The site on the toxin HigB-2 posed a mixed chemical problem: a binder had to pair with an exposed strand edge while covering a neighbouring helix, where greasy methionine and leucine side chains sat beside arginines. All the structures and binding outcomes described here came from computation, and none was measured.

Target: MQFIETPIFTKQIIELLEDAEYRRFQMILTLNPEAGDVIRGGGGLRKIRWSAQGRGKRGGIRVIYYILQEDGIYLLFAYPKNKQEDLSNEQLRVLRALIKEELS

Starting minibinder: MTAQELMDQFVREVKGAADPQAVVERYARAVREATGGDEAHILLADPDLRPLEKLTPENIPARFYAVALVKMPDGRFVFYKVES

The binder's third strand paired with the backbone of target Met1 and Phe3, while its other strands and a loop faced the target helix from Arg23 to Leu31.

## Design 1: Lys81 to Leu

With Lys81 mutated to Leu, the complex was predicted to be far less stable. This third-strand lysine had only grazed target Thr30 and Leu31, yet the mutant could not be placed reliably on the target. Such light contacts did not explain the loss, and the start remained the current lead.

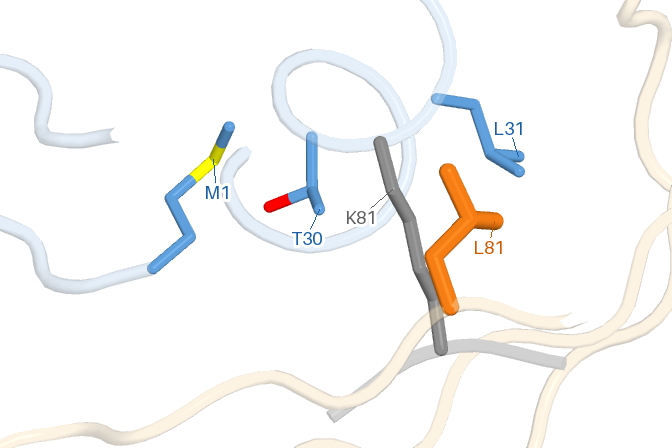
Lys81 to Leu near target Met1, Thr30 and Leu31, with the old side chain gray, the new one orange and target residues blue. The close-ups each come from a single predicted structure, whose polar contacts are dashed; the text counts only contacts that most of the models share.

## Design 2: Phe77 to Thr

Phe77 to Thr raised predicted affinity and became the current lead. On the third strand, Phe had rested against target Phe3 and Arg23. Thr gave up the arginine but kept the packing and backbone hydrogen bond with target Phe3. Its branched side chain favors strands, which may have steadied that pairing.

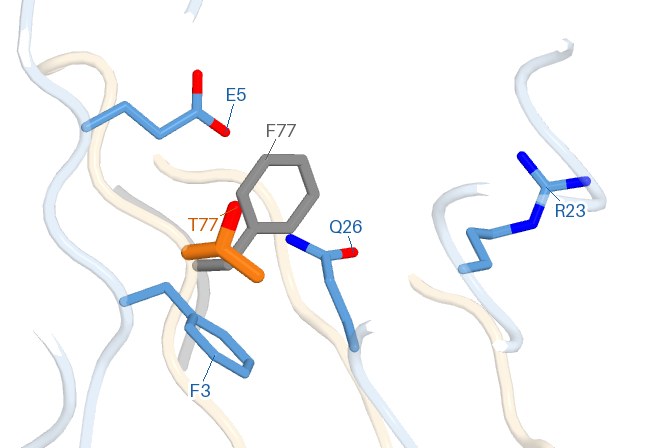
Phe77 to Thr beside target Phe3, Glu5, Arg23 and Gln26.

## Design 3: Glu53 to Gln

The computed consequence of Glu53 to Gln was essentially no difference. This loop residue lost its salt bridge to target Arg24 but still lay against it, suggesting that the charge pair added little. The current lead kept Glu.

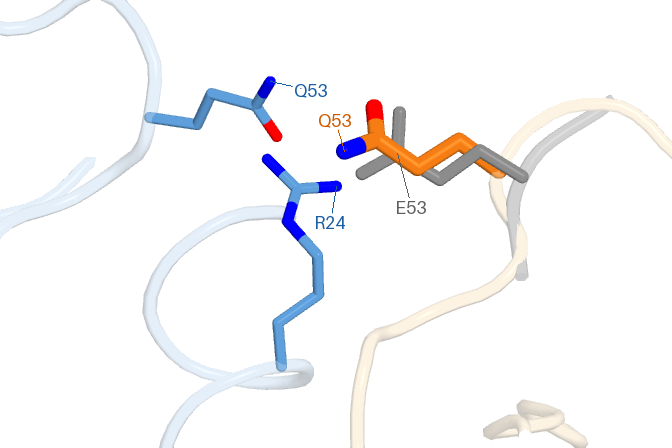
Binder Glu53 to Gln, with target Arg24 and the target's own Gln53.

## Design 4: Leu43 to Tyr

Leu43 to Tyr gave what was predicted to be a far worse binder, and was dropped. The first-strand Tyr still touched target Arg23 and Met27, even hydrogen bonding to the arginine. However, binder Ala45 lost target Met27, binder Leu69 lost target Gln26, and binder Glu39 approached the like-charged target Asp19. The ring probably disturbed the surrounding fit.

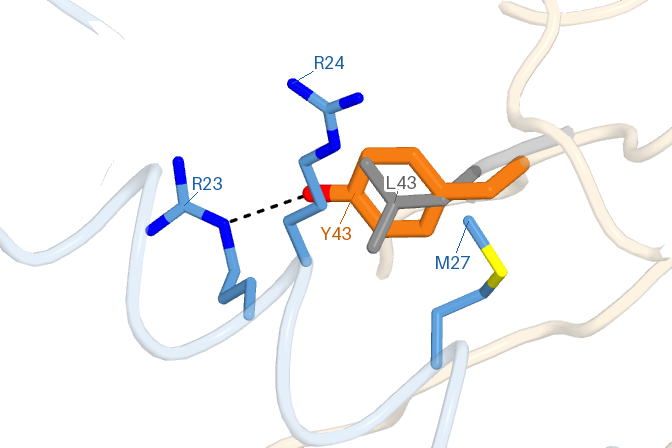
Leu43 to Tyr beside target Arg23, Arg24 and Met27.

## Design 5: Phe79 to Leu

Phe79 was mutated to Leu, and the modelled outcome was an improvement. Leu preserved the third strand's backbone bond to target Met1 and the ring's packing partners, and added target Gln26. Binder Lys81 settled against target Leu31, although binder Thr77 stopped packing against target Phe3. A smaller residue seemed to fit better, and Leu79 joined the current lead.

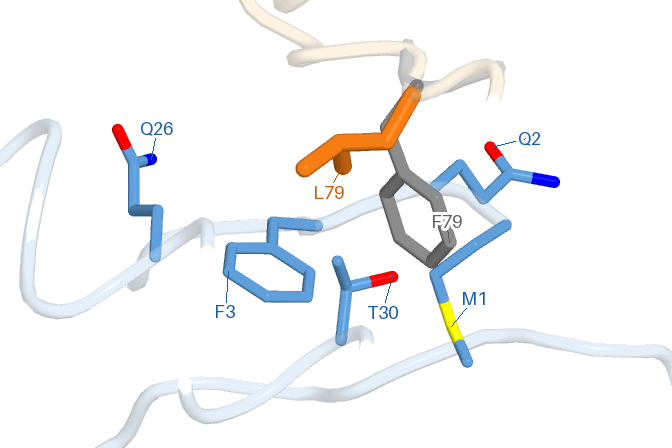
Phe79 to Leu among target Met1, Gln2, Phe3, Gln26 and Thr30.

## Design 6: Tyr65 to Arg and Leu79 to Ser

Introduced together, Tyr65 to Arg and Leu79 to Ser improved predicted binding, and both were carried forward. On the second strand, Arg65 lay against target Leu31 as Tyr had. Ser79 kept the strand pairing and its contact with target Thr30, trading its other packing for hydrogen bonds to that threonine and the target Met1 backbone.

Binder Leu43, Thr77 and Lys81 gained packing against target Arg24, Phe3 and Thr30 respectively, while binder Pro51 lost target Ile28. Neither mutation could be credited alone.

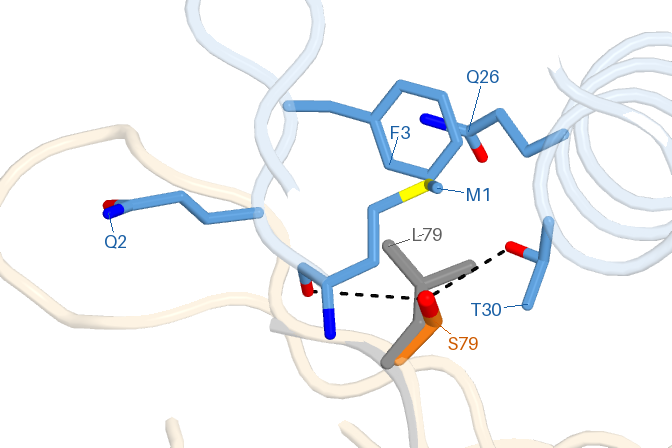
Leu79 to Ser among target Met1, Gln2, Phe3, Gln26 and Thr30.

## Design 7: Arg76 to His

With Arg76 mutated to His, the complex was expected to be about as stable as before. The third-strand Arg had hydrogen bonded to target Gln2, whereas His only brushed target Gln2 and Phe3. That bond appeared dispensable, though Arg stayed in the current lead.

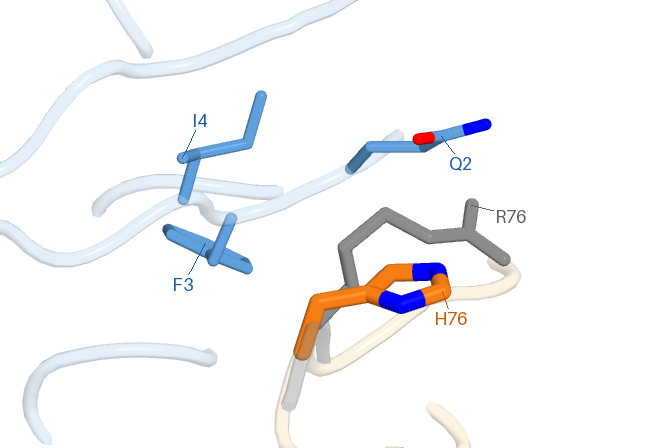
Arg76 to His near target Gln2, Phe3 and Ile4.

## Design 8: His41 to Tyr

His41 to Tyr left predicted affinity about unchanged and was not adopted. Either ring leaned on target Arg23 from the first strand, so the two probably did the same job.

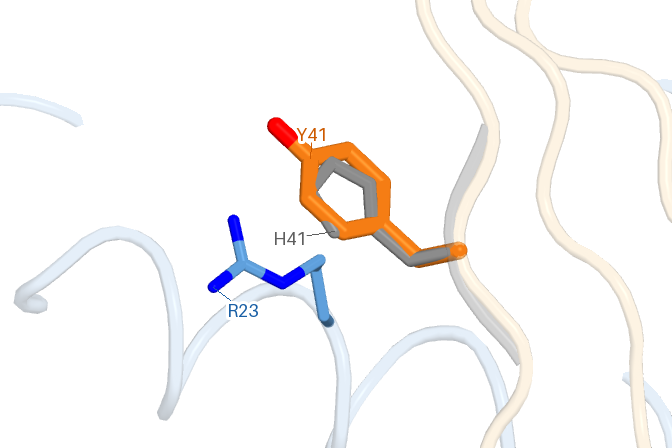
His41 to Tyr beside target Arg23.

## Design 9: Ala45 to Glu and Leu69 to Pro

Ala45 to Glu with Leu69 to Pro brought a large computed loss, and both were discarded. Ala45 had touched target Met27, and Leu69 target Arg23 and Gln26, but the mutant had no dependable bound arrangement. A charge beside methionine could have been costly, as could proline, which lacks a backbone NH, within the second strand.

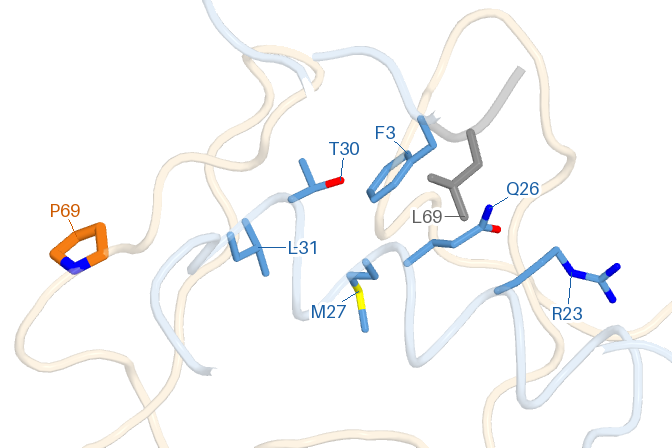
Leu69 to Pro, overlaid on the earlier design's pose, near target Phe3, Arg23, Gln26 and Met27.

## Design 10: Thr77 to Asn and Ser79 to Trp

Thr77 to Asn with Ser79 to Trp made a far worse binder in the prediction, and neither was kept. Both backbone bonds survived, Asn hydrogen bonded to target Glu5, and Trp spread across target Met1, Gln2, Phe3, Thr30 and Gly72. But the serine's side-chain bonds vanished, and binder Leu43 and Lys81 lost target Arg24 and Thr30 respectively. Tryptophan's bulk or asparagine's weaker strand preference may have outweighed the added contacts.

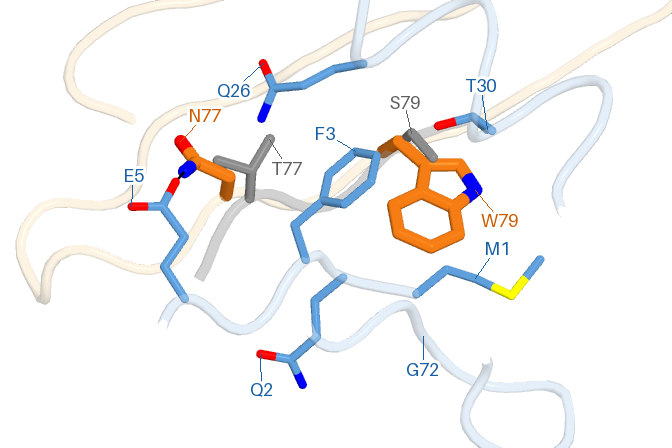
Ser79 to Trp and Thr77 to Asn near target Met1, Phe3, Glu5, Thr30 and Gly72.

## Design 11: Ala45 to Leu and Glu53 to Gln

Ala45 was mutated to Leu and Glu53 to Gln, and predicted binding declined, leaving the current lead in place. Leu45 met target Leu31 instead of Met27, and binder Gln53 lacked the salt bridge. Binder Leu43 lost target Arg23 and Arg24, and binder Pro51 lost target Met27. Since Glu53 to Gln had been neutral earlier, crowding at first-strand position 45 was the likelier cause.

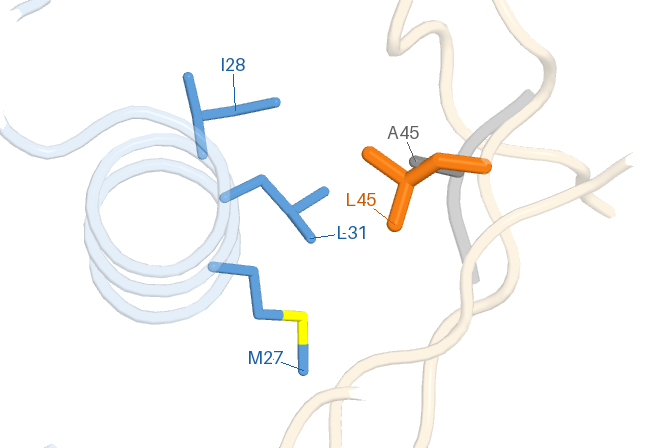
Ala45 to Leu near target Met27, Ile28 and Leu31.

## Design 12: Ser79 to Glu

Introducing Ser79 to Glu impaired modelled binding, so Ser stayed. Glu kept the strand pairing and a hydrogen bond to target Thr30 but lost the extra bond to the target Met1 backbone. New hydrogen bonds from binder His41 and Lys81 did not compensate, perhaps because a longer, charged group was costly to shield from water here.

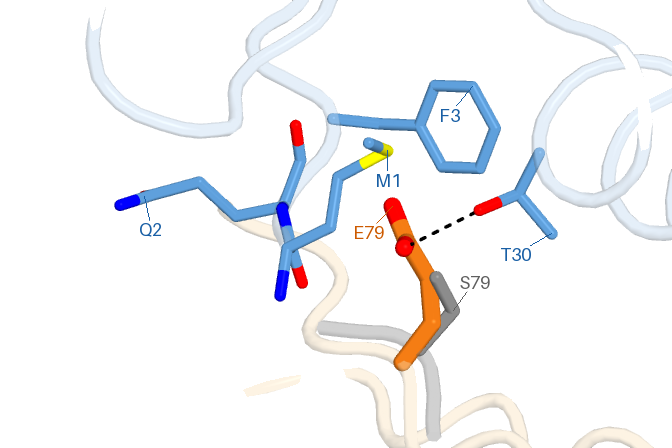
Ser79 to Glu among target Met1, Gln2, Phe3 and Thr30.

## Design 13: Ala28 to Leu

With binder Ala28 mutated to Leu, the predicted complex was about as stable as before. This second-helix position made no lasting target contact with either side chain, and Ala was retained.

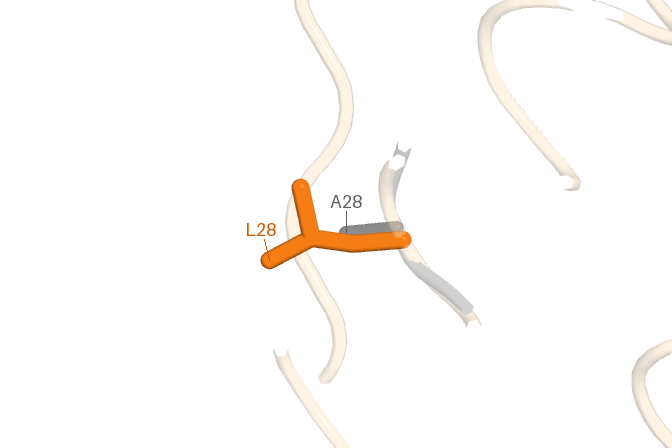
Binder Ala28 to Leu, with no target residue close enough to draw.

## Design 14: Leu43 to Phe and Leu49 to Gly

Leu43 to Phe with Leu49 to Gly lowered predicted affinity and was set aside. Phe43 held target Arg23 and Met27 but lost Arg24, and binder Ala45 again came off target Met27. In the loop, Gly49 only skimmed target Leu31, which Leu had covered and binder Lys81 also lost. Either the ring or the missing loop side chain could have been responsible.

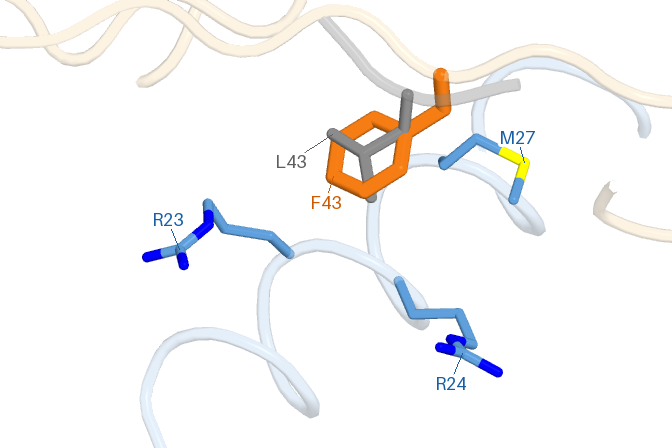
Leu43 to Phe beside target Arg23, Arg24 and Met27.

## Design 15: Ser79 to Ala

Ser79 to Ala made no appreciable difference to computed binding, and the current lead kept Ser. Ala retained the backbone bond to target Met1 and the packing against target Thr30 without the hydroxyl's hydrogen bonds. Small size therefore seemed to matter more than those bonds.

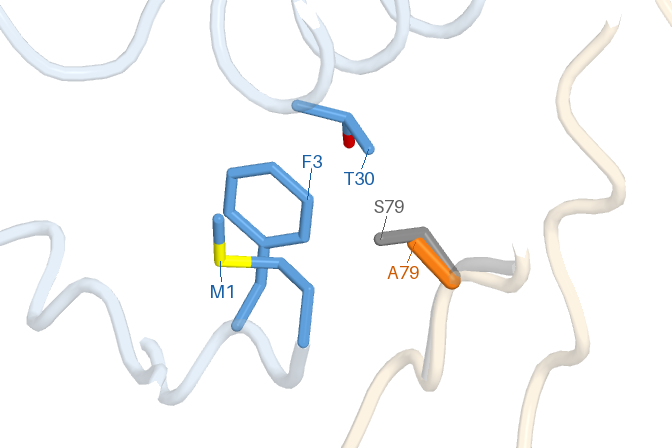
Ser79 to Ala near target Met1, Phe3 and Thr30.

## Design 16: Leu44 to Arg and Val67 to Leu

Leu44 to Arg with Val67 to Leu was predicted to be a far worse binder and was dropped. First-strand Leu44 had scarcely reached target Met27, while second-strand Val67 had sat against target Met27, Thr30 and Leu31. No trustworthy placement emerged for the mutant. Arg might have upset the binder's fold, or Leu might have overfilled a snug contact.

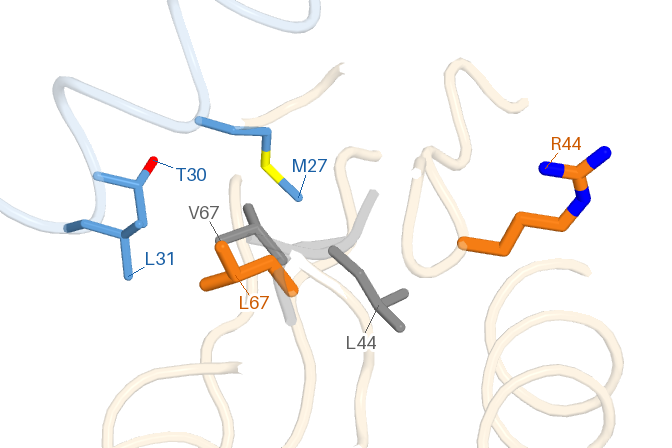
Val67 to Leu and Leu44 to Arg, with target Met27, Thr30 and Leu31.

## Design 17: Asp48 to Ser

Asp48 was mutated to Ser, with essentially no change in modelled binding. Neither residue engaged the target consistently from this loop position, and Asp stayed.

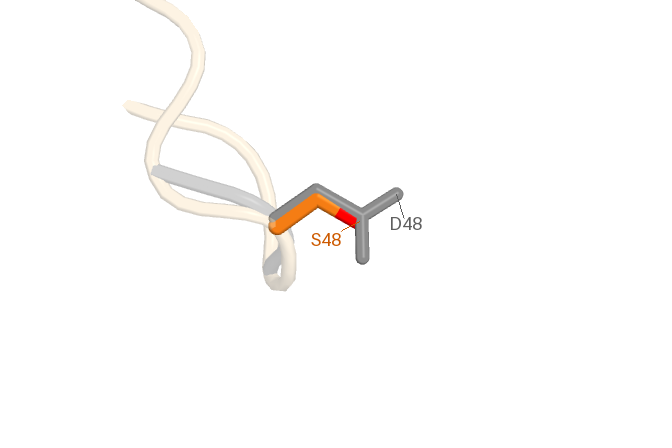
Asp48 to Ser, with no target residue near enough to show.

## Design 18: Leu43 to Trp

Introducing Leu43 to Trp impaired predicted binding, so Leu remained. Trp touched target Arg23 and Met27 but not Arg24. Binder Arg65 gained a hydrogen bond to the target Leu31 backbone, while binder Lys81 lost that leucine. As with Tyr and Phe, binder Ala45 lost target Met27, suggesting that a ring here propped the sheet away from the helix.

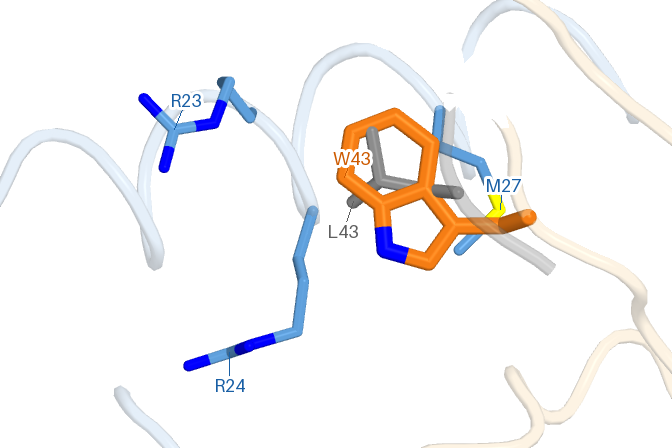
Leu43 to Trp beside target Arg23, Arg24 and Met27.

## What the predictions favored

Design 6 was the best overall, carrying Tyr65 to Arg, Phe77 to Thr and Phe79 to Ser relative to the start. It was predicted to bind far better, with a confidently modelled interface.

Final sequence: MTAQELMDQFVREVKGAADPQAVVERYARAVREATGGDEAHILLADPDLRPLEKLTPENIPARFRAVALVKMPDGRTVSYKVES

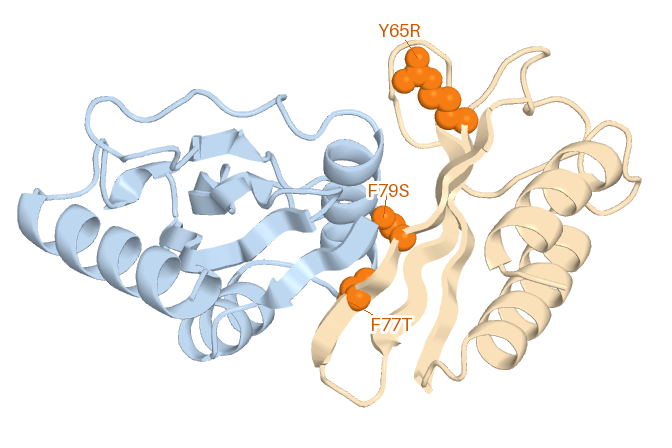
The final complex, with the target pale blue, the binder pale orange and side chains differing from the start as orange spheres.

The predictions favored a binder whose positions 77 and 79 paired with the backbone of target Phe3 and Met1, using strand-friendly Thr at 77 and a small, uncharged Ser or Ala at 79. Over target Met27 and Leu31, they favored retaining the binder's aliphatic surface of Leu43, Ala45, Leu49 and Val67, although only Leu43 was varied alone. Binder positions 41, 53 and 76 each tolerated a substitution.

The changes to avoid were aromatics at binder position 43, Glu or large rings at 79, and Leu in place of Lys81. Larger residues at 45 or 67, Arg at 44, Gly at 49, Pro at 69 and Asn at 77 were suspect only from paired mutations. Overall, close fit appeared to matter more for predicted binding than extra bulk or additional side-chain hydrogen bonds.